# Varying a minibinder against a TfoX N-terminal domain protein

The target is a TfoX N-terminal domain-containing protein from Bacteroidota.

Target sequence: MAFDEKMADRVREIIAPAAKKVEEKKMFGGLCFMVNDKMCVGVKAETVMLRLDPAHVDTLLEEEGCTQMVMGDRIAKGYVFVDNTVLRTKKQLEHWIKMALEYNKIAPPSKKK

Starting binder, 63 residues: HEEEDENLSEDLLIFGIFPLQRDLRAVLRAAAGGASAAQRRRIRRLRRRIRRLRRILRRLQAQ

Co-folded model of the target and the binder:
């Protein structure tokens, strides 16, 4: 597995006391934190992926180190990645993780086969 | 693990597609002056995996 283990520990520290149902899944070379059976935060080697409120993403993309995949369709709306270089302090990381946790409370259930 | 892709939820499919697309863009940039055989193989693998994941995702979204 090629994800940043120290970042995963830091994310876990924030999520565990703040959420009721949390699962961790290793997939696609990353560690996905599932909260309430929905993807919430994904830790990769050099970035953190987040599921955020789509209404706020355009503003958040203005922040340094935050990008959205441009796919030419709606499926990526609400999903961003943030470079680890702007997540060095606890306050920086909490900024992003808490927004993902807040949206997770209202995010629609994920479609399944 | 390809069979497991068929059972992934919509959000987990997006979790996989996004970084693969980022990887593809990086390899294409690195190969802009001419792709090596190894780069060509990696590009083909990434495109194939992304295409498959996107196909599965489209099926879920059509429900």
């Amino acid at each position: 597995m090629a994800f940043d283990e120290k970042m995963a520990d830091r994310v876990r520290e924030i999520i565990a006391p703040a959420a009721k149902k949390v699962e961790e899944k290793k997939m696609f070379g990353g560690l996905c934190f599932m909260v309430n059976d929905k993807m919430c935060v994904g830790v990769k080697a050099e970035t953190v992926m987040l599921r955020l409120d789509p209404a706020h993403v355009d503003t958040l993309l203005e922040e340094e180190g935050c990008t959205q995949m441009v796919m030419g369709d709606r499926i990526a709306k609400g999903y961003v990645f943030v470079d680890n270089t702007v997540l060095r302090t606890k306050k920086q990381l909490e900024h992003w993780i808490k927004m993902a946790l807040e949206y997770n409370k209202i995010a629609p259930p994920s479609k399944k086969k | 693990h390809e069979e497991e892709d068929e059972n992934l939820s919509e959000d987990l499919l997006i979790f996989g597609i996004f970084p693969l697309q980022r990887d593809l863009r990086a390899v294409l940039r690195a190969a802009a002056g001419g792709a090596s055989a190894a780069q060509r193989r990696r590009i083909r693998r990434l495109r194939r995996r992304i295409r498959r994941l996107r196909r599965i995702l489209r099926r879920l979204q059509a429900q």

The target's site consists of strands bearing M27, C32, M39, K44, M49, R51 and F81, bordered by loops that include F28, V70 to G72 and S110 to K113. The binder faces it mainly with its second and third helices. All structures here are modeled, so read every effect on binding as a prediction rather than a measurement.

Each mutant is compared with the parent sequence, the best design up to that point.

## E6→R/F18→A

Binder E6, in the first helix, grazes target K113, while F18, in the second, rests against target M49, M69 and F81. The modeled complex suggests that this pair of changes tightens binding.

R6 only brushes the target, and A18 keeps just target M69, but binder N7 and L8 gain backbone hydrogen bonds. Removing the ring may relieve crowding, though neither change is tested alone. Both carry forward.

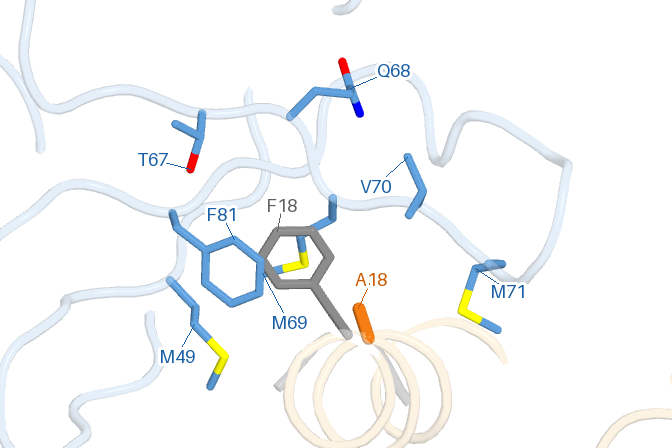
F18→A, with the old side chain gray, the new one orange, and target residues including M49, M69 and F81 blue. In every panel, a dashed line is a polar contact in that particular model; a bond that most other predictions lack is treated as absent in the text.

## R22→M/R54→E

Binder R22 lies against target F81, and R54, in the third helix, skims target M71 and G72. The predicted verdict on this mutant is detrimental.

M22 still meets target F81, and E54 stays marginal. Binder N7 loses its hydrogen bond, and the loss of two positive charges may also matter.

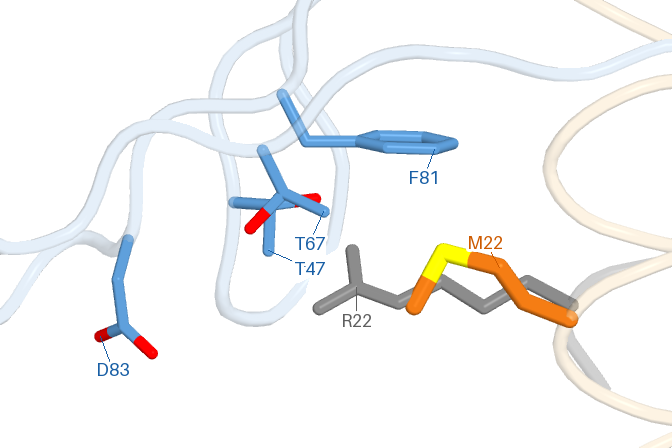
R22→M beside target T47, F81 and D83.

## R6→D/L60→D

Binder R6 lightly touches target K26 and M27, while L60, late in the third helix, leans on target K112 and K113. Per the model, these changes probably lower affinity.

D6 hardly reaches the target, and D60 makes no lasting contact. Lysine has a long hydrocarbon stem, which may suit leucine better than a short carboxylate despite the opposite charges.

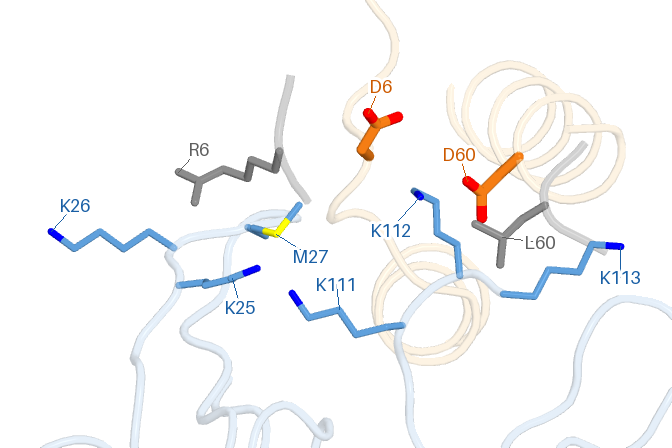
L60→D and R6→D with target K25 to M27 and K111 to K113.

## A18→V/P19→F

In the second helix, binder A18 touches target M69, and P19 touches target M49 and F81. Carrying both changes, the binder is predicted to bind better than the parent sequence.

V18 reaches target M49, M69 and F81, while F19 spreads across target G30, G42, V43, K44, M49 and F81. Glycines leave room for a ring, and replacing proline may also steady the helix. Both changes are kept.

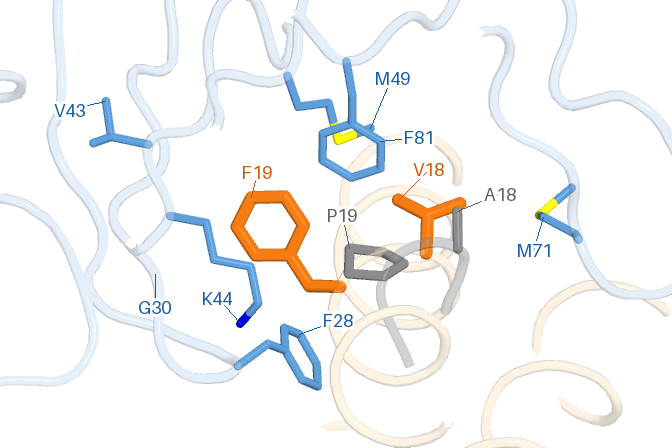
P19→F and A18→V among target G30, K44, M49 and F81.

## L60→F/Q63→Y

Binder L60 sits against target K111 to K113, which the terminal Q63 only grazes. If these changes were made, binding would be expected to suffer.

F60 meets the same lysines, Y63 finds no stable partner, and binder D11 and Q61 lose backbone hydrogen bonds to target S110 and K111. The rings may disturb the fit of this tail.

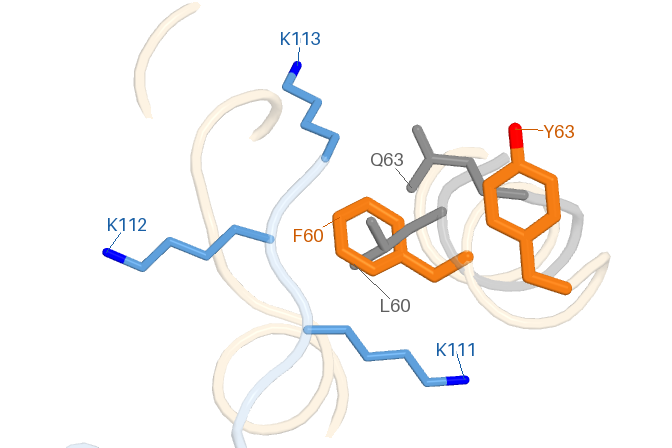
L60→F and Q63→Y near target K111, K112 and K113.

## F15→V/G16→Q

Binder F15 nestles among target M27, F28, C32, M39 and M49, and G16 just reaches target F28. The modeled complex suggests that this mutant binds far more loosely than the parent sequence.

V15 loses target M27 and F28, although Q16 contacts both and hydrogen-bonds to the F28 backbone. Valine may be too short to fill this hydrophobic pocket.

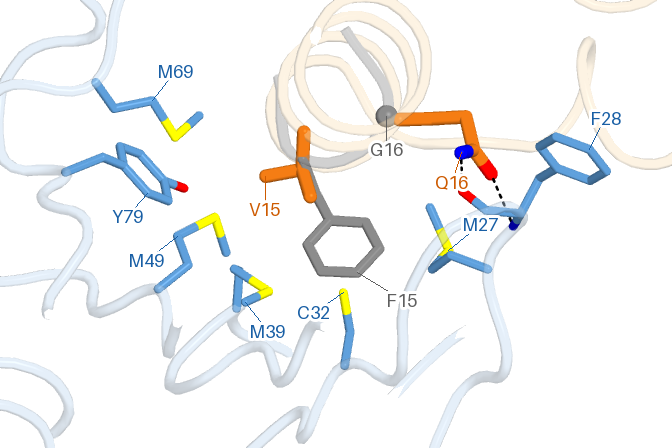
F15→V and G16→Q with target M27, F28, C32, M39 and M49.

## Q21→F/R49→K

Binder Q21 hydrogen-bonds to the backbone of target V70 and G72, and binder R49 rests on target F28. The computed verdict is strongly detrimental.

F21 lies against target M71 and G72 but cannot make those bonds, and K49 scarcely reaches target F28. Either loss could contribute.

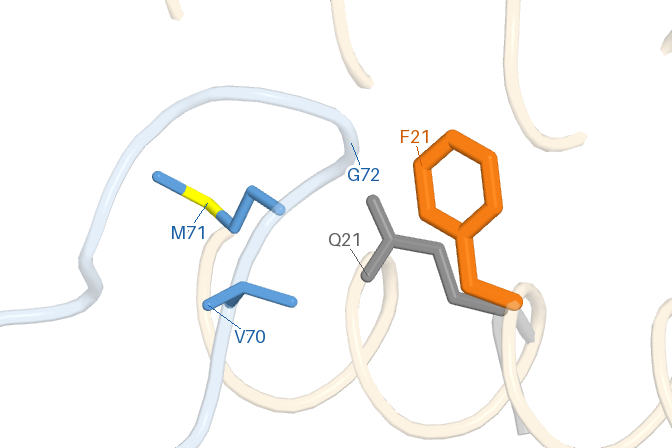
Q21→F beside target V70, M71 and G72.

## F15→N/L60→R

Binder F15 occupies the hydrophobic pocket, and L60 lines the target's lysine tail. Per the model, this pair probably reduces affinity.

N15 retains only target M39 and M49, while R60 trades packing for a backbone hydrogen bond with target K111. Burying a polar amide among methionines is likely costly.

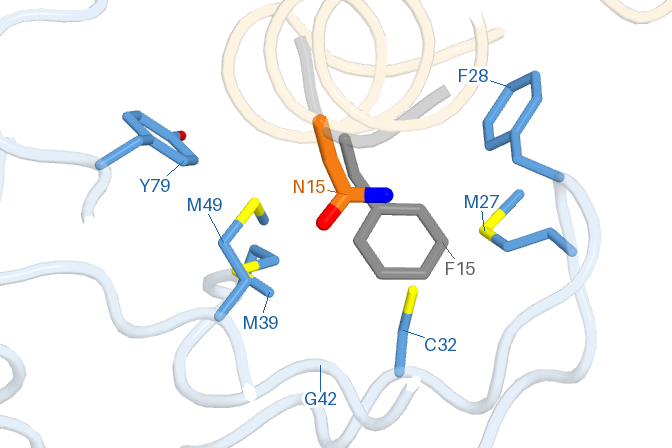
F15→N among target M27, C32, M39 and M49.

## L20→K/Q21→F

Binder L20 contacts target F28, and Q21 bonds to the backbone of target V70 and G72. With both changes, the binder is predicted to bind far worse than the parent sequence.

The binder cannot be placed reliably, so contacts offer no explanation. Q21→F is now common to two large setbacks, which casts suspicion on it.

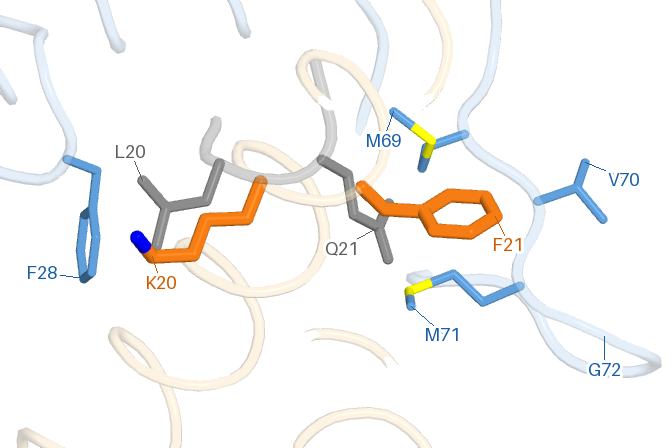
Q21→F and L20→K with target F28 and M69 to G72.

## Q21→Y/Q63→W

Binder Q21 holds the target's V70 loop, while Q63 skims the lysine tail. Were these changes made, predicted binding would be compromised.

Y21 merely brushes target M69, and W63 has no persistent contact. Again a ring at position 21 fails to replace glutamine's hydrogen bonds, a plausible cause.

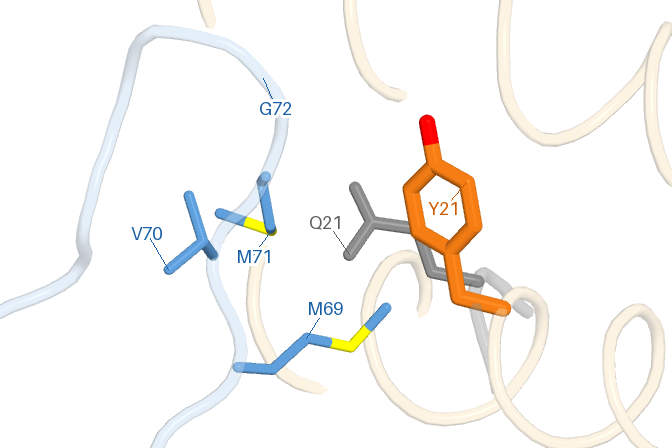
Q21→Y beside target M69, V70, M71 and G72.

## L12→Y/F15→M

Binder L12 touches target M27 and M34, one helical turn from F15 in the pocket. The modeled complex suggests that these changes greatly loosen binding.

Y12 exchanges target M34 for F28, and M15 keeps every pocket contact except target F28. Binder F19 also loses target V43 and F81, so the helix may sit less snugly, though this mutant alone cannot assign blame.

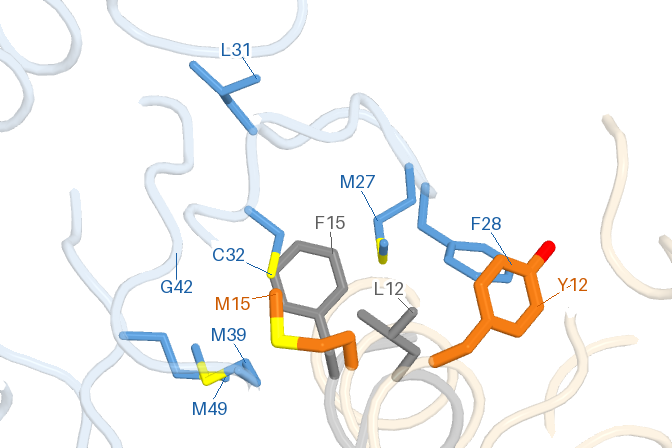
F15→M and L12→Y with target M27, F28, C32, M39 and M49.

## F15→M/R25→M

Binder F15 fills the pocket, whereas R25, farther along the helix, has no regular target partner. The predicted verdict is beneficial.

M15 contacts target M27, C32, M39 and M49, and M25 stays off the interface. Binder L12 gains target M39, and F19 gains target F28. Flexible methionine may let its neighbors settle, although R25→M could contribute indirectly. The result also points to L12→Y as the previous mutant's likely problem. M15 and M25 join the parent sequence.

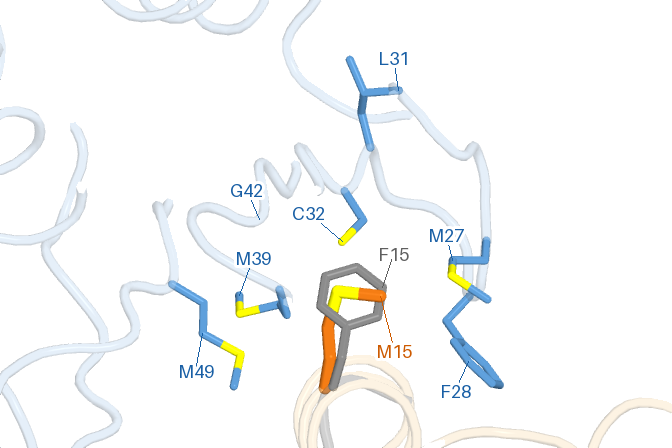
F15→M among target M27, C32, M39 and M49.

## M15→R/L20→V

Binder M15 sits among the target's sulfur-containing side chains, and L20 leans on target F28. Per the model, these changes probably lower affinity sharply.

No dependable arrangement of the complex emerges. Burying arginine's charge in a nonpolar pocket is a likely penalty, but that inference rests on chemistry alone.

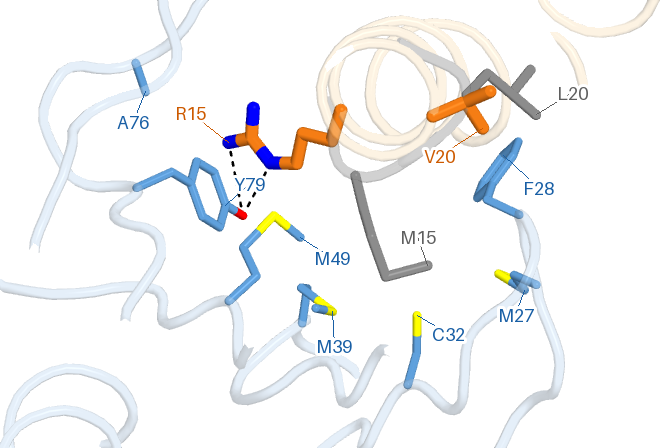
M15→R and L20→V with target M27, F28, C32, M39 and M49.

## F19→L/L60→I

Binder F19 covers target F28, G30, G42, K44, M49 and F81, while L60 touches target K111 and K112. Carrying these changes, the binder is expected to bind much like the parent sequence, which is retained.

L19 loses the two glycines but keeps the other partners, and I60 lies along target K111 to K113. Both replacements seem to preserve enough hydrophobic contact.

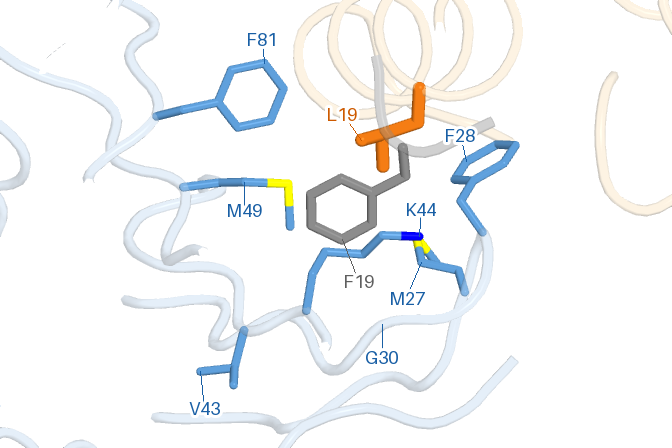
F19→L near target F28, G30, K44, M49 and F81.

## D11→Q/L20→F

Binder D11 forms a salt bridge with target R51 and hydrogen bonds with target S110 and the M39 backbone. Binder L20 touches target F28. If both were changed, modeled binding would be severely compromised.

F20 keeps its partner, but Q11 only grazes target R51 and Y79, and the binder shifts. A longer, neutral amide probably cannot sustain aspartate's polar network.

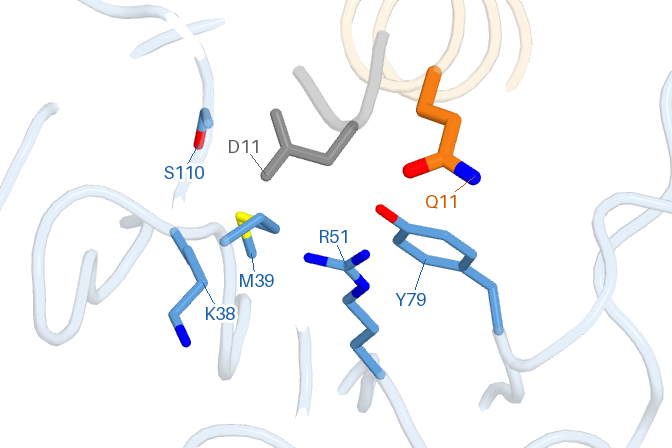
D11→Q beside target M39, R51, Y79 and S110.

## L53→W/R58→E

In the third helix, binder L53 meets target F28, and R58 lies near the similarly charged target R74. The model suggests that this mutant binds far more weakly than the parent sequence.

Its position on the target is too uncertain to read contacts. Glutamate should ease the charge repulsion, so tryptophan's bulk is a reasonable but unproven suspect.

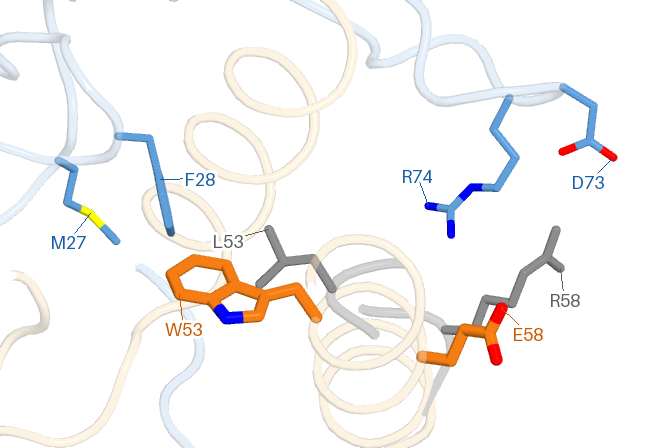
L53→W and R58→E with target M27, F28, D73 and R74.

## L12→F/Q21→S

Binder L12 contacts target M27, M34 and M39, and Q21 bonds to the backbone of target V70. The computed verdict is strongly detrimental.

Like tyrosine before it, F12 meets target M27 and F28 and misses M34. S21 appears too short to make the backbone bond. Either effect could explain the drop.

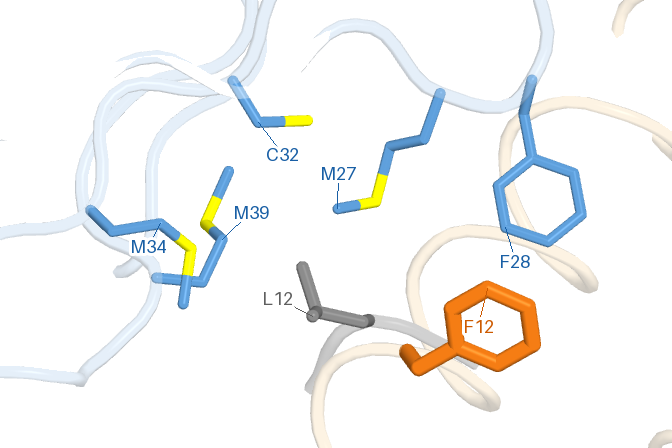
L12→F among target M27, F28, M34 and M39.

## The resulting design

The best design carries E6→R/F15→M/F18→V/P19→F/R25→M and is predicted to bind far better than the starting binder, with a confidently modeled interface.

Final sequence: HEEEDRNLSEDLLIMGIVFLQRDLMAVLRAAAGGASAAQRRRIRRLRRRIRRLRRILRRLQAQ

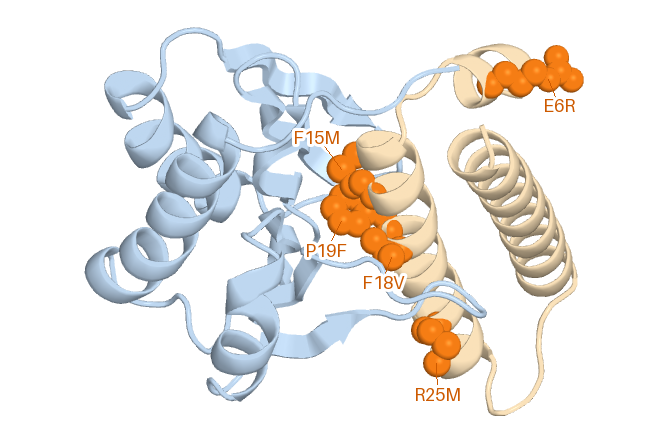
The final complex, with the target pale blue, the binder pale orange, and side chains that differ from the start as orange spheres.

## What this target wants from a binder

Because the changes came in pairs, preferences at single positions are inferences. The predictions favor a second helix that lays well-sized hydrophobic side chains across the target's methionine-rich strands: leucine at binder position 12, methionine or phenylalanine at 15, compact valine at 18, and phenylalanine or leucine at 19.

They also favor two polar anchors, binder D11 against target R51 and S110, and binder Q21 against the backbone of target V70. At the edges, they support keeping binder L20, R49 and L53 around target F28, with leucine or isoleucine at 60 along the lysine tail.

The predictions argue against aromatic rings at binder positions 12 and 21, short, polar or charged side chains at 15, charged or aromatic ones at 60, and giving up either polar anchor.